# Designing a minibinder against the At3g44790 MATH domain

The target was the MATH domain of the Arabidopsis thaliana MATH domain and coiled-coil domain-containing protein At3g44790.

Target sequence: YEKFTWVIKNFSSLQSKYINSDKFVIGGCKWFLKGYQNANYLSLFLMVATSKTLPCGWRRYTRFRLTVVNQLSDELSQQRETETWFDQNVVLSGNRHMISLTKLNAKKGGFLVNNEVKIVVEV

Starting binder: SEAQADQIENMLLALIDDEDFKKKMKDNGSSEKDFEKFVDDVMDVVKTDDPKKLLRKAPPVIRKVAKVDPDAGKRLRKVLNQ

Modelled complex:
């Protein structure tokens, strides 16, 4: 497995409607992560970064795992595995209900530490 | 259904980072502020937690997409009408 780690800094101060990670290359494909908060959950997605430069009819079956890291205890980390056929029409896949905001923001809960949230994707 | 809502969410979220779609908006006469308003409208839809409510909010945004990119609009309407 190849992996990328995304540290979201200043999490409680975020003003943007959504956030994107830096781009990264795994399995010869360029990706990034997208996240946003709704009323009850953090939503997290994997997105193909260079779908425009891919050949017409391009498809890629991808199994990936998203983890919201519990920075105090790894065994408490919130993890979800997803399988998607990516193509020119399906460039984004993930979890609308990755972790509840109650759990994420819990004092001494381990997910939000030093106003940072740590996300790992494994492809 | 939840599946329809998920598909609509994914397709709309893809458009706000799609440089081709942004270019098509500019070619259609939209300003940078018009694109920012489109992003706001998309995020209002996708941040709706209830799938039924999300699907009720989607049509006005899908109409905006269809004016800029008819093929993208057709794909979204097809999902909406499943």
């Amino acid at each position: 497995y190849e992996k990328f780690t995304w540290v979201i800094k200043n999490f409680s101060s975020l003003q943007s409607k959504y956030i994107n990670s830096d781009k990264f290359v795994i399995g010869g494909c360029k990706w990034f992560l997208k996240g946003y908060q709704n009323a009850n959950y953090l939503s997290l997605f994997l997105m193909v970064a260079t779908s425009k430069t891919l050949p017409c009819g391009w498809r890629r079956y991808t199994r990936f795992r998203l983890t919201v890291v519990n920075q105090l205890s790894d065994e408490l980390s919130q993890q979800r595995e997803t399988e998607t056929w990516f193509d020119q029409n399906v460039v984004l896949s993930g979890n609308r209900h990755m972790i509840s905001l109650t759990k994420l923001n819990a004092k001494k809960g381990g997910f939000l530490v030093n106003n940072e949230v740590k996300i790992v994707v494994e492809v | 259904s939840e599946a329809q809502a998920d598909q609509i969410e994914n397709m709309l979220l893809a458009l706000i980072d799609d440089e081709d779609f942004k270019k098509k908006m500019k070619d259609n006469g939209s300003s940078e502020k018009d694109f920012e308003k489109f992003v706001d409208d998309v995020m209002d839809v996708v941040k709706t937690d209830d799938p039924k409510k999300l699907l009720r909010k989607a049509p006005p945004v899908i109409r905006k997409v269809a004016k800029v990119d008819p093929d993208a609009g057709k794909r979204l309407r097809k999902v909406l009408n499943q």

All structures and binding outcomes were computed predictions, untested by experiment.

## 1. M11->Q + L13->Y

The binder received M11->Q + L13->Y, and predicted binding stayed about the same. Both swaps lay in helix 1, where position 11 made no steady contact before or after. Y13 kept leucine's contacts with target Y36, F45 and L92, reached Y18, and added backbone hydrogen bonds with K34 and G35. The extra contacts brought no evident benefit, so the starting design remained the template, the best design so far.

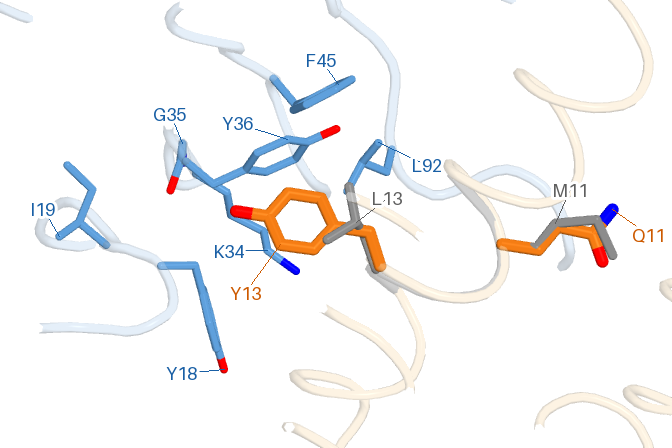
L13->Y + M11->Q near target Y18, K34, G35, Y36, F45 and L92, with old side chains gray, new ones orange and target residues blue. Here and below, any dashes link polar atoms that lie close in one sampled model; the description keeps to bonds found in a majority of the models.

## 2. D17->W + D40->V

Following D17->W + D40->V, the complex was predicted to be far less stable. Binder D17, in helix 1, had formed a salt bridge with target K34 and hydrogen bonds to Y18 and N20. Binder D40, in helix 3, had paired with target K17. The variant could not be placed reliably, perhaps because both lysines lost their acidic partners.

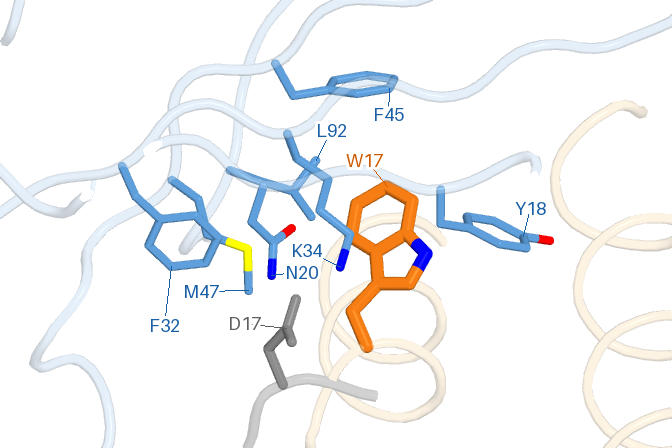
D17->W near target Y18, N20, F32, K34 and M47.

## 3. Q7->H + E9->F + K47->R

Q7->H + E9->F + K47->R rendered the binder more potent than the template in predicted binding. H7 only grazed target N89. F9 traded glutamate's hydrogen bond to target Y36 and salt bridge with R96 for packing against F45, L92 and R96, a largely nonpolar setting suited to a ring.

In helix 3, R47 kept lysine's contacts with target K17 and Y36, while adding a hydrogen bond to the Q37 backbone and contact with N38. No swap could be credited individually, and all three entered the template.

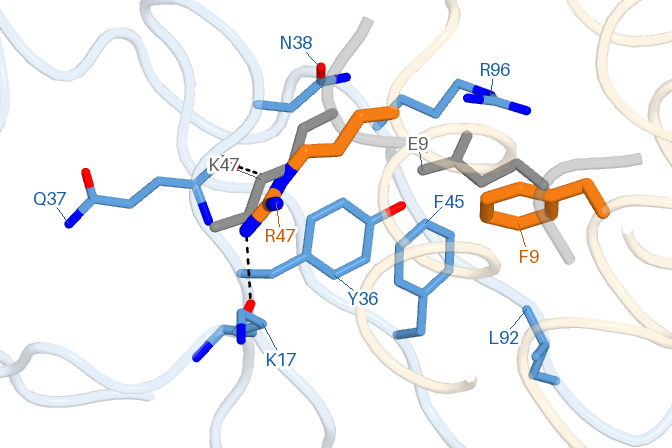
E9->F + K47->R near target K17, Y36, Q37, N38, F45, L92 and R96.

## 4. I16->V + D17->F

Put simply, I16->V + D17->F was predicted to make the binder stick far less tightly. Binder I16 had rested against target Y18, while D17 had engaged target N20, F32 and K34. No trustworthy bound arrangement emerged, and this step could not separate the shortened side chain from the lost charge.

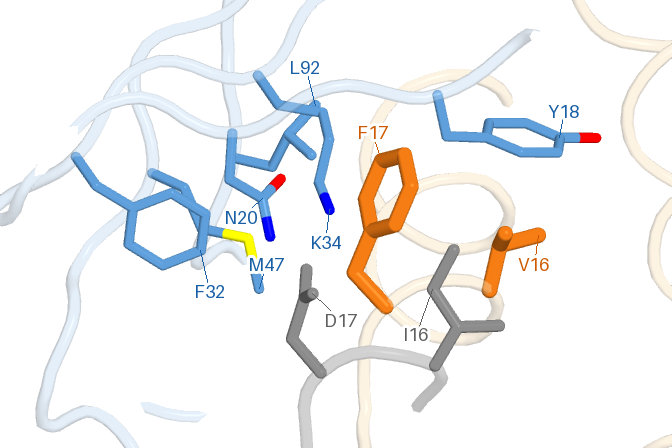
I16->V + D17->F near target Y18, N20, F32 and K34.

## 5. D17->F

For D17->F alone, the predicted consequence was a large loss in complex formation. The binder again lacked a dependable placement, so this swap sufficed without I16->V. Phenylalanine, like tryptophan, could not pair with the charge of target K34, and its bulk may have crowded the site. The position apparently called for a small acid.

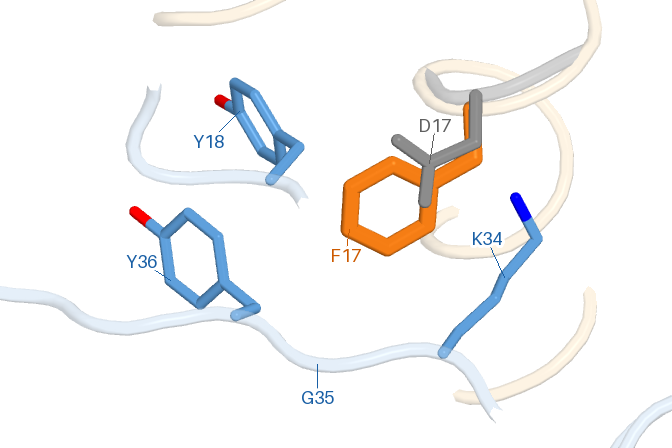
D17->F near target Y18, K34, G35 and Y36, with the old binder superimposed on the new pose.

## 6. N10->K + R47->S

The binder received N10->K + R47->S, and predicted binding declined sharply. Binder N10, in helix 1, had hydrogen-bonded to the backbone of target V91 and L92, whereas lysine merely lay against L92. S47 retained contact with target Y36 but lost the bonds to the K17 and Q37 backbone. Binder D40 also parted from target K17. Either swap could have caused the decline.

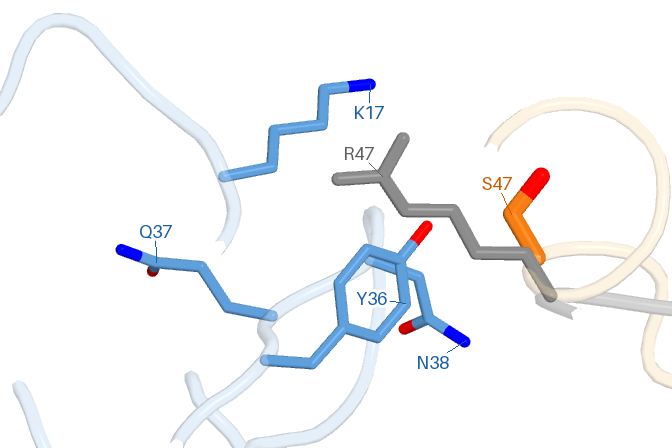
R47->S near target K17, Y36, Q37 and N38.

## 7. I16->Q

Following I16->Q, the modelled complex was about equally stable. Glutamine leaned against target Y18 as isoleucine had, suggesting that this contact did not require a strictly hydrophobic side chain. Elsewhere, binder D6 gained a salt bridge with target R96, and binder N10 lost its bond to target V91. The template was unchanged.

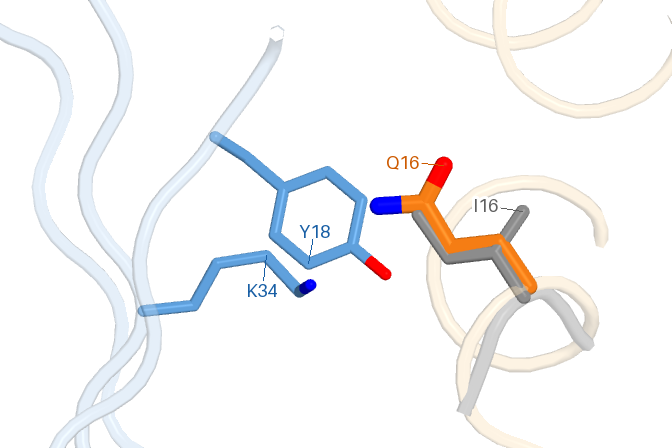
I16->Q near target Y18 and K34.

## 8. R47->S

R47->S alone left the binder far less potent in predicted binding. No credible docking arrangement remained. Serine was probably too short to replace arginine, which had stretched past target Y36 to donate hydrogen bonds to the K17 and Q37 backbone. This swap could have accounted for step 6, leaving the cost of N10->K unresolved.

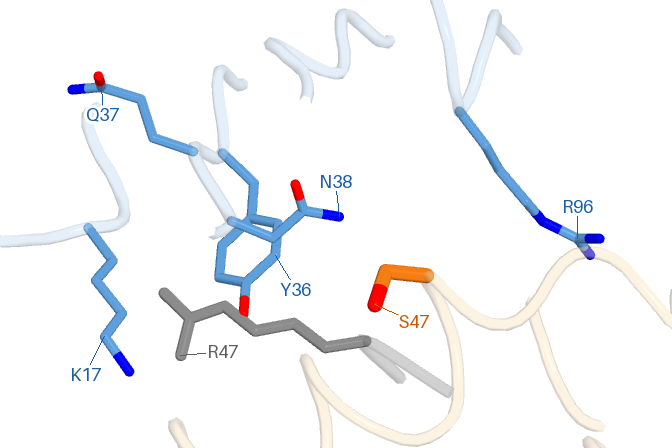
R47->S near target K17, Y36, Q37, N38 and R96.

## 9. H7->E + F9->A + M11->L

In short, with H7->E + F9->A + M11->L the binder was expected to stick much as before. E7 made no lasting contact, and position 11 brushed target N89 with either side chain. A9 lost the packing against target F45 and L92, but binder D6 gained a salt bridge with target R96, possibly compensating. Neither H7 nor F9 appeared indispensable, although the template kept both.

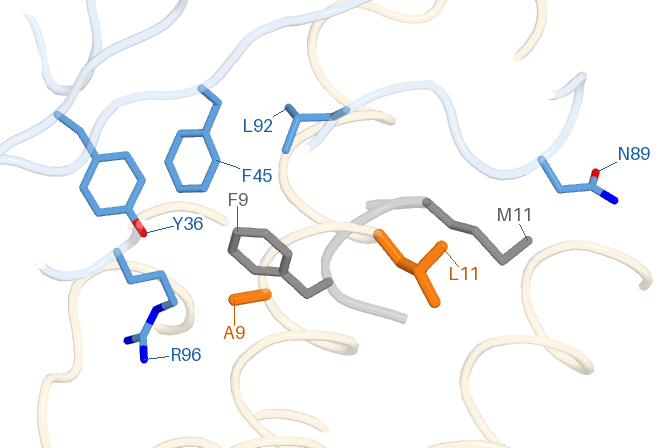
F9->A + M11->L near target Y36, F45, N89, L92 and R96.

## 10. M43->D + R47->T

For M43->D + R47->T, the computed consequence was a large loss in complex formation. Binder M43, in helix 3, had nestled against target Y18 and Y36. Aspartate hydrogen-bonded to both and formed a salt bridge with target K17. T47 still touched target Y36 and N38 but lacked arginine's bonds to the backbone. That loss, or the cost of partly burying a charge at binder position 43, may have outweighed the new polar contacts.

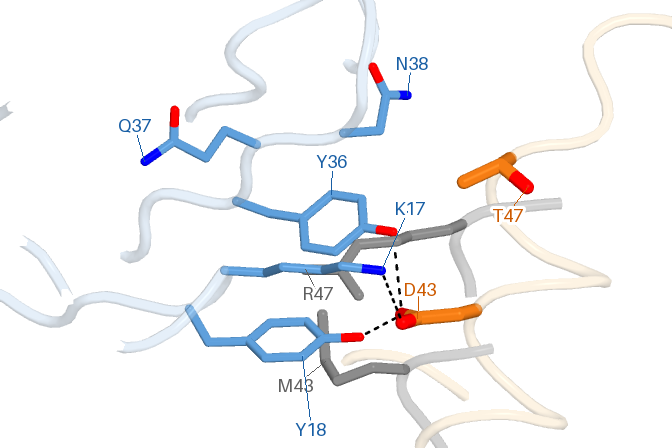
M43->D + R47->T near target K17, Y18, Y36, Q37 and N38.

## 11. N10->K + R47->S + T48->S

The binder received N10->K + R47->S + T48->S, and predicted binding fell steeply. Binder loop residue 48 kept its hydrogen bond to target R96, as was plausible for a bond made through the backbone. K10 and S47 again lacked their predecessors' hydrogen bonds to the target backbone, and the added swap did not rescue them.

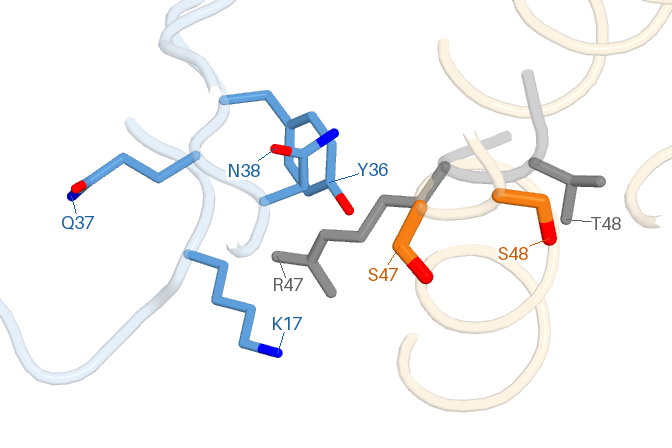
R47->S + T48->S near target K17, Y36, Q37 and N38.

## 12. N10->V + D40->Y

Following N10->V + D40->Y, the predicted complex was much less stable. V10 sat against target F45 and L92, but its side chain could not hydrogen-bond to the V91 and L92 backbone. Y40 gave up the salt bridge with target K17 and found no steady partner. Nonpolar contact seemed a poor substitute for these polar links, though neither swap was isolated.

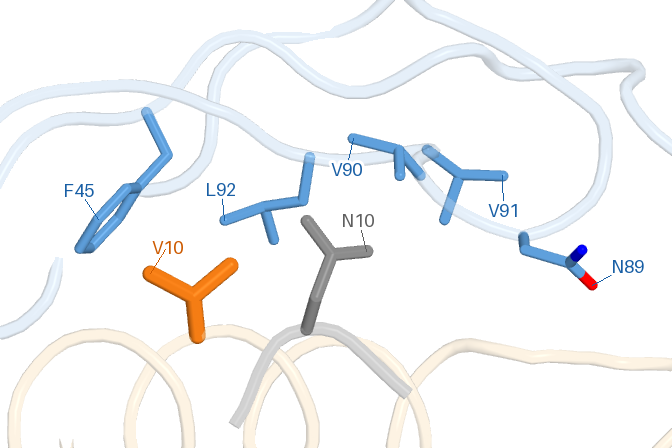
N10->V near target F45, V90, V91 and L92.

## 13. L13->Y

L13->Y rendered the binder more potent than the template in predicted binding. Leucine had touched target K34 and L92. Tyrosine also covered target Y36 and F45 and formed backbone hydrogen bonds with K34 and G35. Its ring and hydroxyl plausibly suited aromatic neighbours beside an accessible strand backbone, and it joined the template.

Similar contacts had brought no gain in step 1, on another template and alongside M11->Q, so the benefit apparently depended on the surrounding sequence.

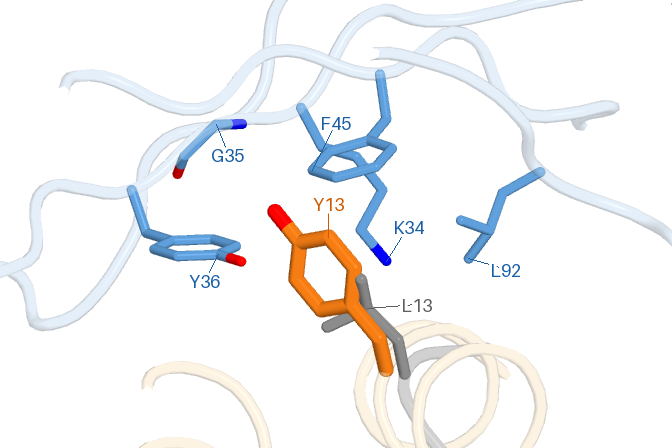
L13->Y near target K34, G35, Y36, F45 and L92.

## 14. V46->D

Put simply, V46->D was predicted to leave the binder sticking about as tightly. At the end of helix 3, valine had touched target Y36 and bonded through its backbone to R96. Aspartate formed hydrogen bonds to target Y36 and N38 and a salt bridge with R96. Losses elsewhere, including binder F9 against target F45 and binder Y13 against target L92, may have offset these. The template kept valine.

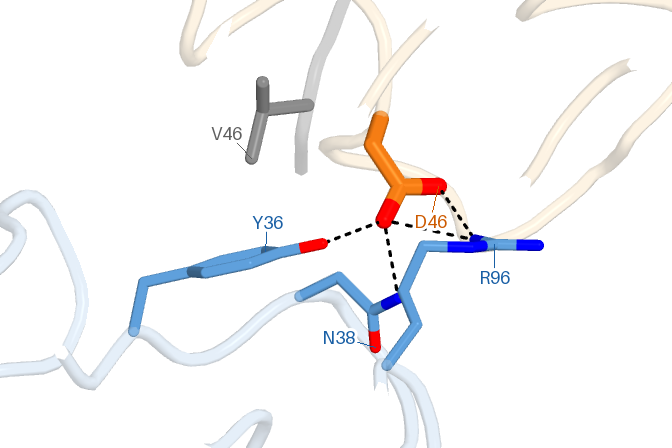
V46->D near target Y36, N38 and R96, with the old binder superimposed on the new pose.

## 15. E2->G + M11->Q

For E2->G + M11->Q, the predicted consequence was a gain in complex formation. Binder position 2 had no steady contact either way, Q11 only skimmed target N89, and binder D17 lost a hydrogen bond to target Y18. The contacts did not explain the gain. Both swaps were carried forward.

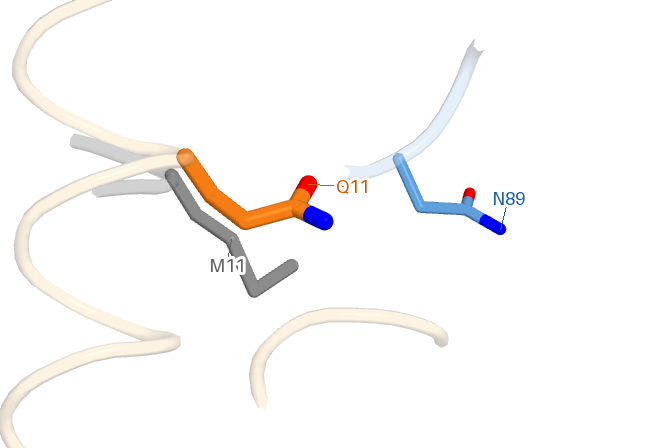
M11->Q near target N89.

## The final design and what the target wanted

The best design came from step 15 and carried E2->G + Q7->H + E9->F + M11->Q + L13->Y + K47->R. It was predicted to bind far better than the start, with a confidently modelled interface.

Final binder: SGAQADHIFNQLYALIDDEDFKKKMKDNGSSEKDFEKFVDDVMDVVRTDDPKKLLRKAPPVIRKVAKVDPDAGKRLRKVLNQ

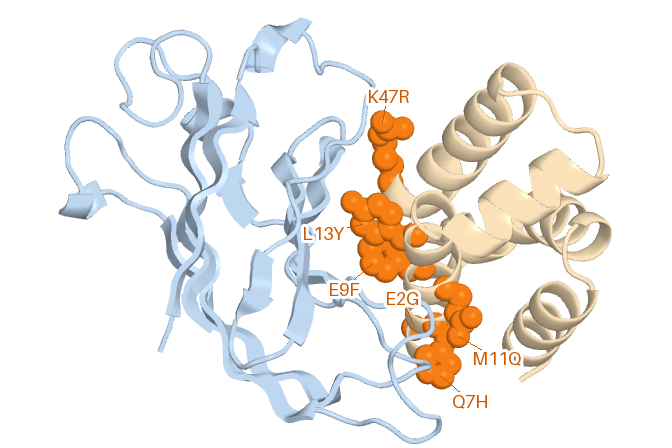
The whole final complex, with the target pale blue, the binder pale orange and side chains that differ from the start as orange spheres.

The predictions favored hydrogen bonds to the target backbone, set among aromatic and nonpolar contacts. In binder helix 1, that meant a small acid at 17 for target K34 and N20, tyrosine at 13 along target K34 to Y36, and probably asparagine at 10 for the backbone of target V91 and L92.

In helix 3, they favored a long hydrogen-bond donor, arginine, at 47 to reach the backbone of target Q37. Binder M43 supplied nonpolar contact with target Y18 and Y36, while binder D49, never varied, paired with target R96.

Binder positions 9, 16 and 46 tolerated the alternatives tried. The predictions argued against bulky aromatics at 17 and short side chains at 47. Replacing binder N10, D40 or M43 also looked risky, although each was only changed alongside other swaps.